# Editing a nanobody against a DUF3562 domain-containing protein

The target is a DUF3562 domain-containing protein from Mycobacteriaceae.

Target sequence: MAEIAEEQMIIRIERRLIAMYGHLPPDQVAGAIRNARARFEPSTVRDFIPLLIERRARAELAAAT

Starting nanobody, numbered sequentially along the chain: QVQLQESGGGLVQPGGSLRLSCAASGRSISTFDMSWFRQAPGKEREFVATAYSDDGSTFYADSVQGRFTVSRDNAKNTVYLQMNSLKPEDTAVYYCAILRIDRGGSLTPYWGQGTQVTVSS

Computed backbone of the complex, before any changes:
């Protein structure tokens, strides 16, 4: 049940980043999110995981632009 | 380290407004993402809003988008949550929180003690 709420937030974050980085292919946004999810997969601070994913994916996408 | 103290909770009628404050001490908040969470009786804690430290952008849960506004005042070392158009389902204990990244990359959450918000007619 906590996983469902986390996943729903990650979906919202992906939509937000696609809009923010509209000049990049959506697949590149999905890749950045996938990379960030893998980095935080073993973390125990699950309340913050979507925010950590968003911040790290944003940093990756900013470096690409 | 950092200590967080929420205030401004109370009883309010549906449709009303309330502003919560989260005063930080021990460290400046200028380098931290500042987040609000809430927990209603018998429910899991849920995310409400974040004010990011790097560009000042904000992010909200679907359930509060358009009604709540998070802001920060770095000079007062305080973050605020303006809650408008309050509904009974907004009733919860509201917590402010930050996540520190320690040397070595370890993640340490810091939580305030919470402030009760009750929306009832």
């Amino acid at each position: 049940m906590a996983e469902i709420a986390e996943e729903q937030m990650i979906i919202r974050i992906e939509r937000r980043l696609i809009a923010m980085y509209g000049h990049l292919p959506p697949d590149q946004v999905a890749g950045a999110i996938r990379n960030a999810r893998a980095r935080f997969e073993p973390s125990t601070v699950r309340d913050f995981i979507p925010l950590l994913i968003e911040r790290r994916a944003r940093a990756e996408l900013a470096a690409a632009t | 380290q950092v200590q967080l103290q929420e205030s401004g909770g109370g009883l309010v009628q549906p449709g009303g407004s309330l502003r919560l404050s989260c005063a930080a001490s021990g460290r400046s908040i200028s380098t931290f993402d500042m987040s609000w969470f809430r927990q209603a009786p018998g429910k899991e804690r849920e995310f409400v809003a974040t004010a990011y430290s790097d560009d000042g952008s904000t992010f909200y849960a679907d359930s509060v988008q358009g009604r709540f506004t998070v802001s920060r005042d770095n000079a007062k070392n305080t973050v605020y949550l303006q809650m408008n158009s309050l509904k009974p389902e907004d009733t919860a204990v509201y917590y402010c929180a930050i996540l520190r990244i320690d040397r070595g990359g370890s993640l340490t959450p810091y939580w305030g003690q919470g402030t009760q918000v009750t929306v009832s007619s």

All structures and binding changes described here are computational predictions, not experimental observations.

## 1. D33Q

The D33Q variant is predicted to bind the target more weakly than the reference, meaning the best design to date, which here is the starting nanobody. Binder D33, in CDR1, lies against target R55 and forms a salt bridge with it. Glutamine is longer and uncharged, so it can offer an arginine hydrogen bonds but no ion pair. The variant cannot be placed reliably on the target, which leaves the lost charge as a plausible but unproven cause.

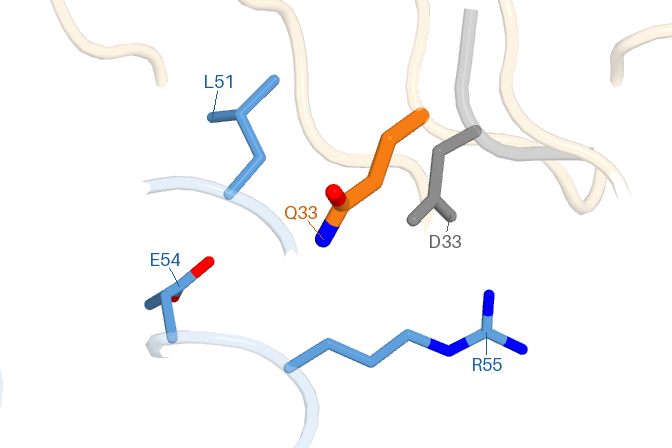
D33Q beside target L51, E54 and R55, with the old side chain gray, the new one orange and target residues blue. Dashes in these pictures mark polar contacts in a single prediction; the text goes by what most predictions agree on, which may be fewer bonds.

## 2. Y52P

The predicted effect of Y52P on binding is detrimental. Binder Y52, in CDR2, rests against the helical target residue E54 and hydrogen bonds to it. Proline has neither the aromatic ring nor the hydroxyl, and it restricts the backbone. Any of these differences could matter, and the modelled complex is too uncertain to separate them.

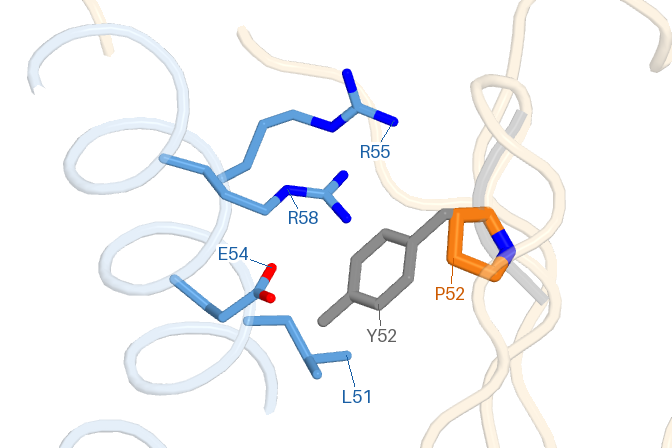
Y52P laid onto the reference pose, with target L51, E54, R55 and R58.

## 3. D54E

D54E produces essentially unaltered binding in the prediction. Binder D54, in CDR2, forms salt bridges with target R55 and R58. Glutamate keeps the charge but carries it farther from the backbone, and it only grazes R55. The neighboring binder S53 loses its hydrogen bond to R55, while binder framework residue E44 gains a contact with target M1. The salt bridges at position 54 seem less important than they look, and the reference keeps its aspartate.

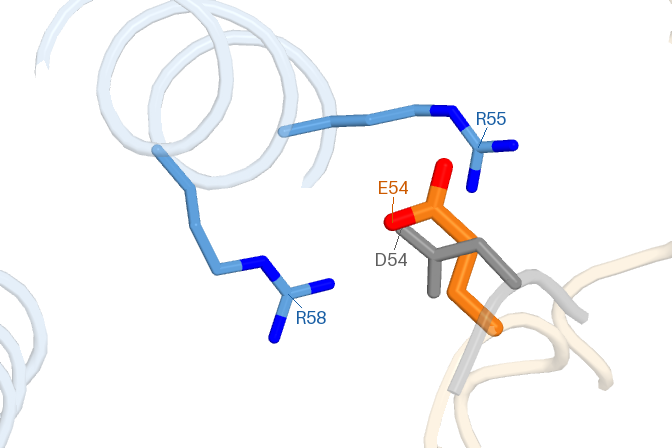
D54E near target R55 and R58.

## 4. D54Y and F59W

Carrying D54Y and F59W, the modelled complex appears about as stable as the reference. The tyrosine gives up the salt bridges but lies along target R55 and R58 and hydrogen bonds to target E54 and R58. Binder S53 again loses its hydrogen bond.

Farther along CDR2, binder F59 covers target M9, R12 and I13, whereas tryptophan covers M9, I13 and R16. Either ring suits a helix face made of nonpolar side chains and the hydrocarbon stems of arginines. A gain from one edit could mask a loss from the other, and neither is carried forward.

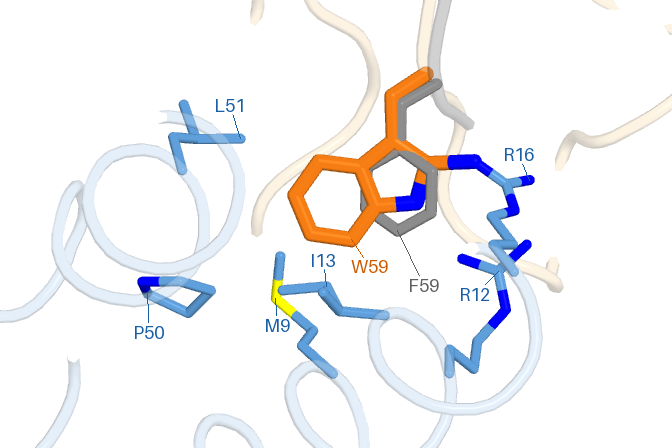
F59W among target M9, R12, I13, R16, P50 and L51.

## 5. T58Q

T58Q is predicted to leave binding much as it was. Binder T58, in CDR2, hydrogen bonds to target R16 through its backbone, and glutamine does the same. A main-chain bond can survive a change of side chain, which probably explains the tolerance. The reference retains threonine.

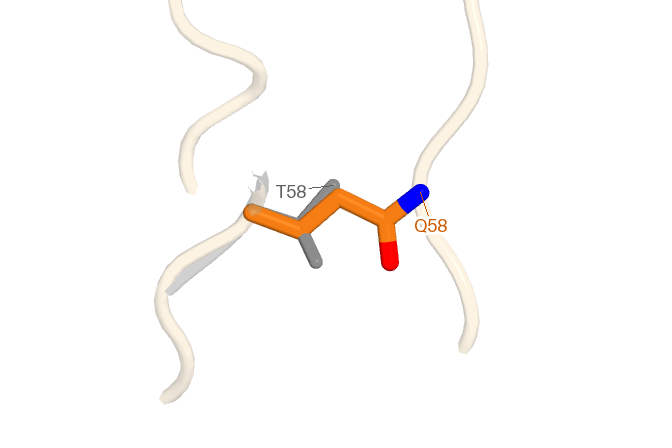
T58Q on the binder, with no target residue close enough to be drawn.

## 6. D54S

With D54S on the binder, computed binding is level with the reference. The short, neutral serine makes no lasting contact with the target, so the salt bridges to target R55 and R58 disappear, as does the hydrogen bond from binder S53. Since glutamate is also tolerated, as is tyrosine alongside F59W, position 54 appears to contribute little net binding. The edit is not kept.

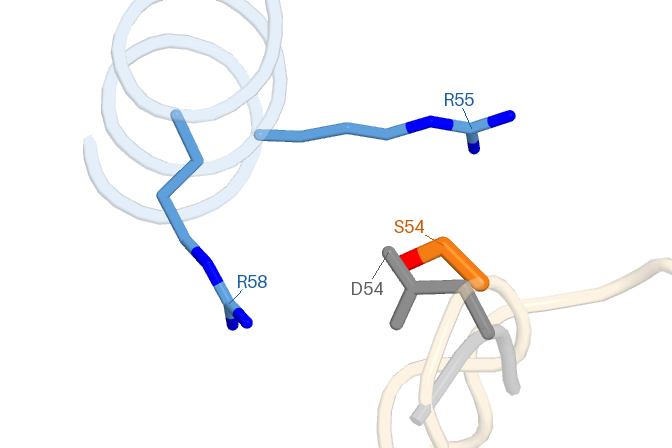
D54S near target R55 and R58.

## 7. Y52F

For the Y52F variant, predicted binding is weaker than that of the reference. Phenylalanine keeps the ring that binder Y52 sets against target E54 and removes only the hydroxyl, yet no dependable binding arrangement emerges. Together with Y52P, this suggests that a ring alone is insufficient and that the side-chain hydrogen bond helps to seat the nanobody.

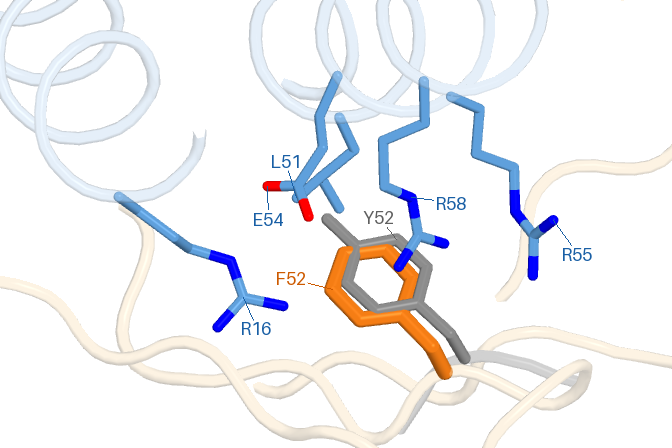
Y52F with target R16, L51, E54, R55 and R58.

## 8. S57N

The computed effect of S57N on binding is neutral. Binder S57, in CDR2, hydrogen bonds to target R58, while the larger asparagine makes only glancing contact with that arginine. As at position 54, a polar link to R58 can apparently be surrendered at little cost. Serine stays in the reference.

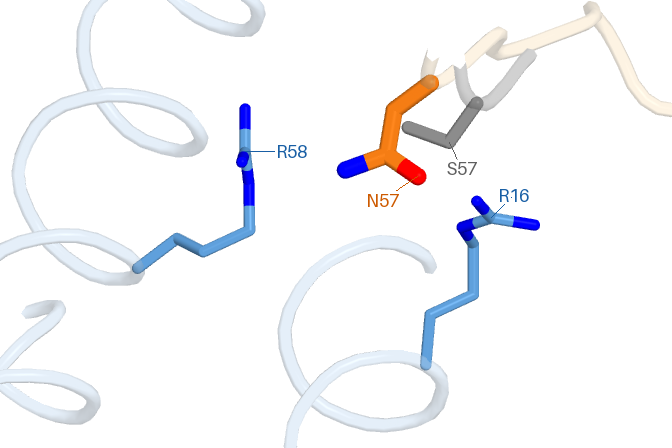
S57N near target R16 and R58.

## 9. L99E

What L99E produces, according to the prediction, is weaker binding. Binder L99, in CDR3, nestles against a hydrophobic patch formed by target V45, F48 and L52. The variant has no well-defined position on the target, so its contacts cannot be read. A likely difficulty is that a carboxylate against this patch would lose water without finding a compensating positive charge.

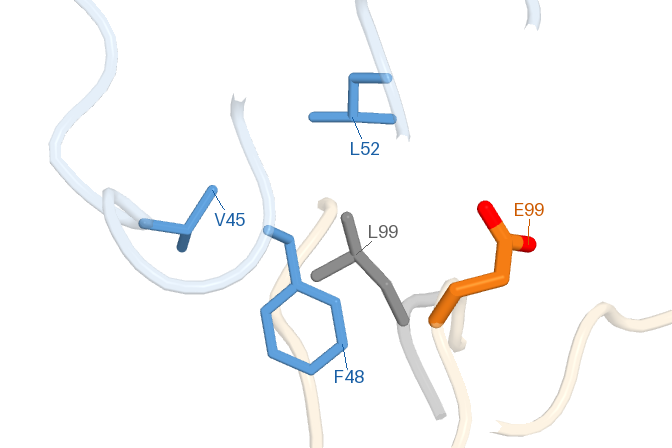
L99E laid onto the reference pose, with target V45, F48 and L52.

## 10. D55N

Carrying D55N, the complex is predicted to be more stable than the reference. Binder D55, in CDR2, forms a salt bridge with target R58, whereas the similarly sized but neutral asparagine scarcely reaches it. The contacts therefore do not explain the gain. One possibility is that removing a negative charge next to binder D54 eases repulsion within the loop. This variant becomes the reference.

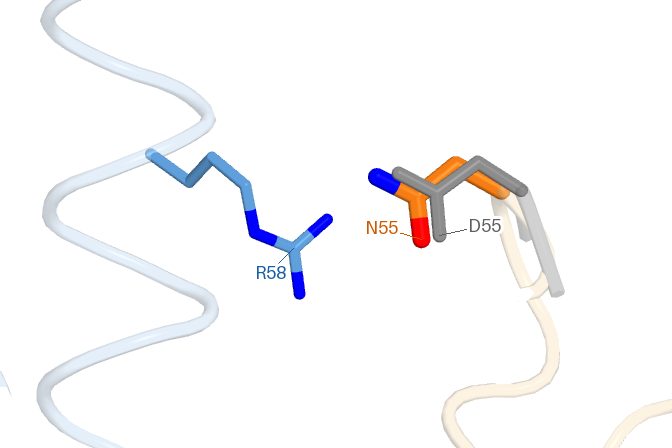
D55N beside target R58.

## 11. D33S

D33S is predicted to reduce binding sharply relative to the new reference. Serine lacks both the charge and the reach that let binder D33 pair with target R55, and the model finds no trustworthy placement for the variant. Unlike the aspartates at binder positions 54 and 55, this one resists replacement, even though all of them start out paired with arginine.

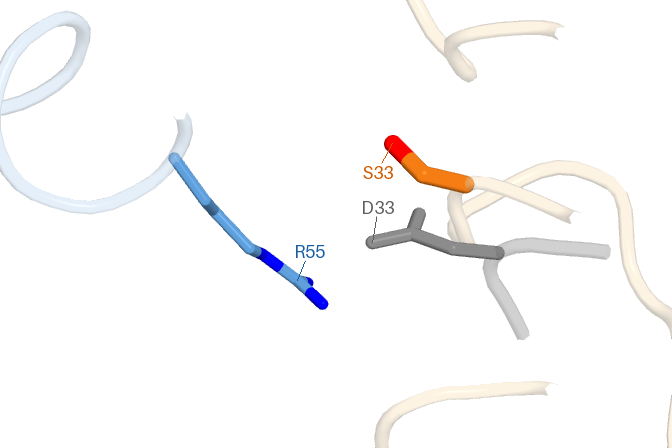
D33S beside target R55.

## 12. D33E

With D33E on the binder, predicted binding falls far below the reference. Glutamate preserves the negative charge that binder D33 presents to target R55 and adds just one methylene group, but the geometry of the complex again becomes uncertain. Charge alone is apparently not enough. The glutamine, serine and glutamate results together suggest a need for a carboxylate held at the length of aspartate.

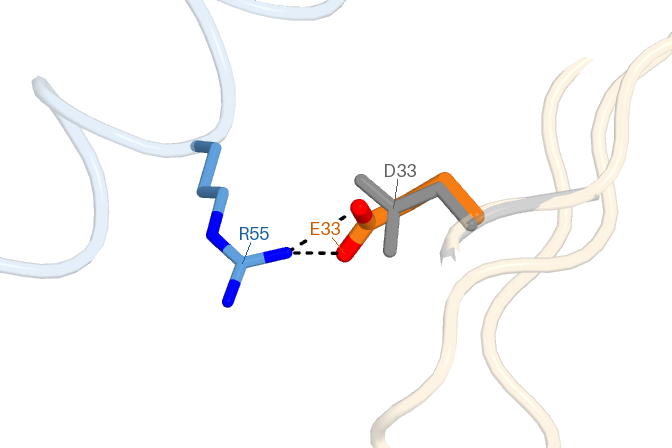
D33E beside target R55.

## 13. L107Y

The L107Y variant has predicted binding on par with that of the reference. Binder L107, in CDR3, touches V45 in a target loop. Tyrosine keeps that contact and extends to target L52. The hydrophobic patch evidently has room for a ring here, but the added coverage brings no clear benefit, and the edit is set aside.

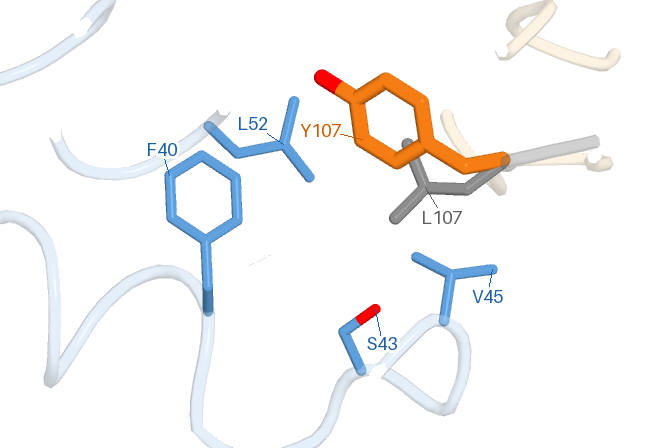
L107Y with target F40, S43, V45 and L52.

## 14. S53A and F59G

The combined effect of S53A and F59G on predicted binding is severely detrimental. In the current reference, binder S53 hydrogen bonds to target R55, and binder F59 lies against target R12, I13, R16 and L51. Alanine removes the hydroxyl, while glycine removes the whole aromatic side chain and loosens the backbone. The resulting complex cannot be modelled with confidence.

The missing ring is the more likely culprit, because the S53 hydrogen bond also vanishes, without evident penalty, in the variants at position 54. Neither edit is tested alone, however, so the blame cannot be assigned firmly.

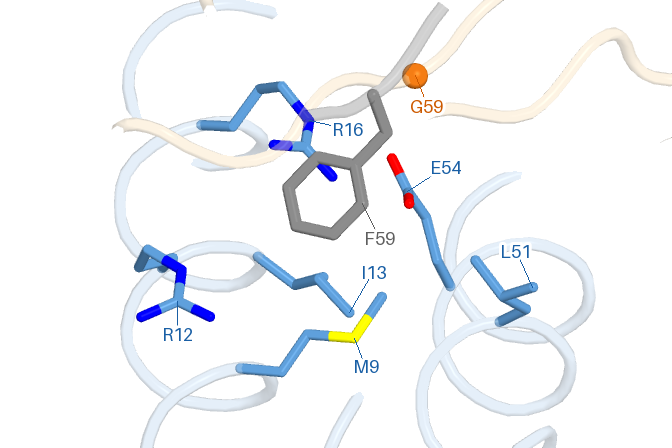
F59G among target M9, R12, I13, R16, L51 and E54.

## 15. Y52N

Y52N produces much weaker binding in the prediction. In this reference, binder Y52 spans target L51, E54 and R55 and hydrogen bonds to E54. Asparagine can form hydrogen bonds but is far shorter and offers little nonpolar surface, and the variant settles into no reliable pose. With proline and phenylalanine also unfavorable, the site seems to need both the ring and the hydroxyl at its tip.

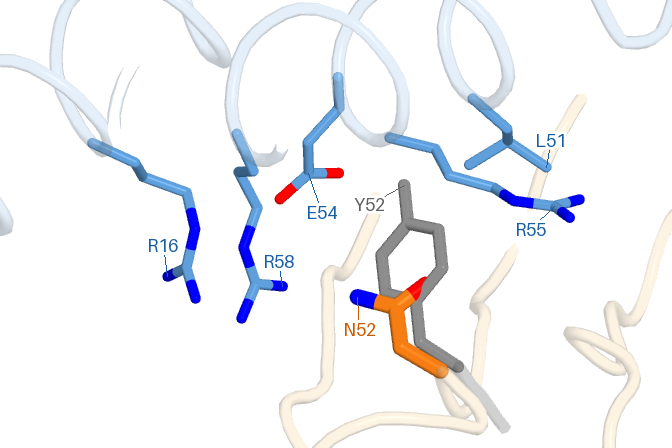
Y52N with target R16, L51, E54, R55 and R58.

## 16. T50N

Carrying T50N, the modelled complex appears more stable than the reference. Binder T50, in CDR2, sits against target L51, and so does the asparagine that replaces it. No new hydrogen bond to the target appears, and an amide is not an obvious partner for leucine, so the contacts leave the improvement unexplained. T50N joins D55N in the reference.

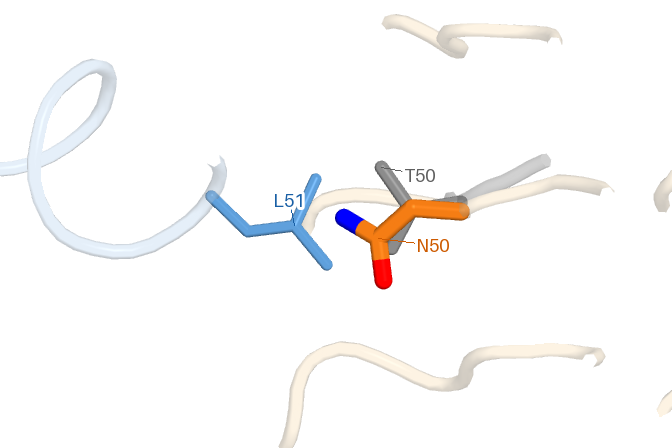
T50N beside target L51.

## 17. L99N and L107I

Together, L99N and L107I are predicted to boost binding. In the reference, binder L99 contacts target F48 and L52, and binder L107 contacts target V45 and L52. Asparagine at 99 retains only the F48 contact, while isoleucine at 107 keeps both of its partners. Meanwhile binder I101, which is not edited, comes to rest against target L52.

CDR3 may be settling differently, with I101 covering the surface that L99 vacates. Position 99 can thus accept a small neutral amide in this setting, which suggests that the trouble with glutamate is its charge or length more than polarity as such. Neither edit can be credited separately, and both are carried forward.

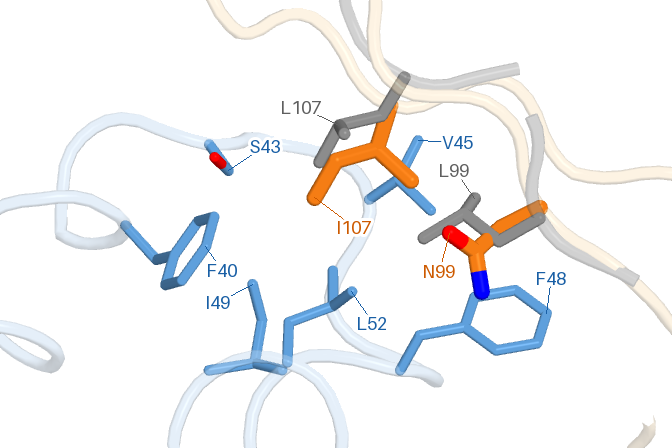
L99N and L107I with target F40, S43, V45, F48, I49 and L52.

## The resulting design

The best design overall carries T50N, D55N, L99N and L107I. It is predicted to bind far better than the starting nanobody, and its interface is modelled with confidence.

Final sequence: QVQLQESGGGLVQPGGSLRLSCAASGRSISTFDMSWFRQAPGKEREFVANAYSDNGSTFYADSVQGRFTVSRDNAKNTVYLQMNSLKPEDTAVYYCAINRIDRGGSITPYWGQGTQVTVSS

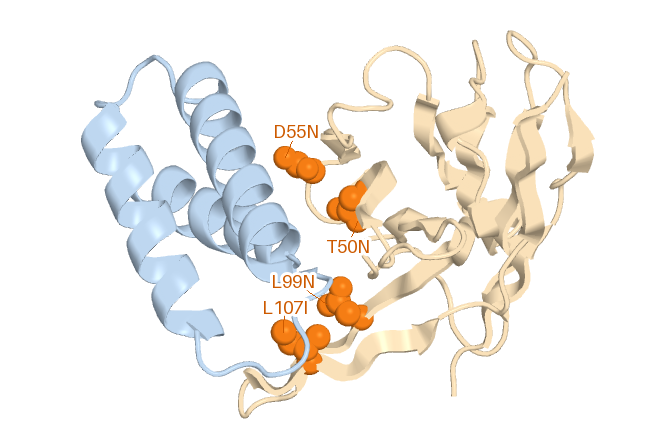
The whole final complex, with the target pale blue, the binder pale orange and the side chains that differ from the start as orange spheres.

## What the target wants from a binder

The predictions favor aspartate at binder position 33, paired with target R55, and tyrosine at 52, against target L51 and E54. In the final model the tyrosine's hydrogen bond goes to the backbone of L51 instead of to E54. Every replacement tried at these positions lowers predicted binding, including the conservative D33E and Y52F. A large aromatic at 59, over target M9, R12, I13 and R16, also appears desirable, though that evidence comes only from paired edits.

The target's V45, F48 and L52 are best met by uncharged, mostly hydrophobic CDR3 side chains, with I101 and I107 accompanying N99 in the final design. Binder F37, F47, A97, P109 and W111 add nonpolar contacts, and D62 forms a salt bridge with target R12, but none of these is tested by an edit.

Binder positions 54, 57 and 58 are tolerant of the edits tried, and asparagine is preferred over the starting residues at 50 and 55. The predictions argue against placing glutamate at 99, against stripping the side chains at 53 and 59 together, and against assuming that every salt bridge to this arginine-rich surface is worth keeping.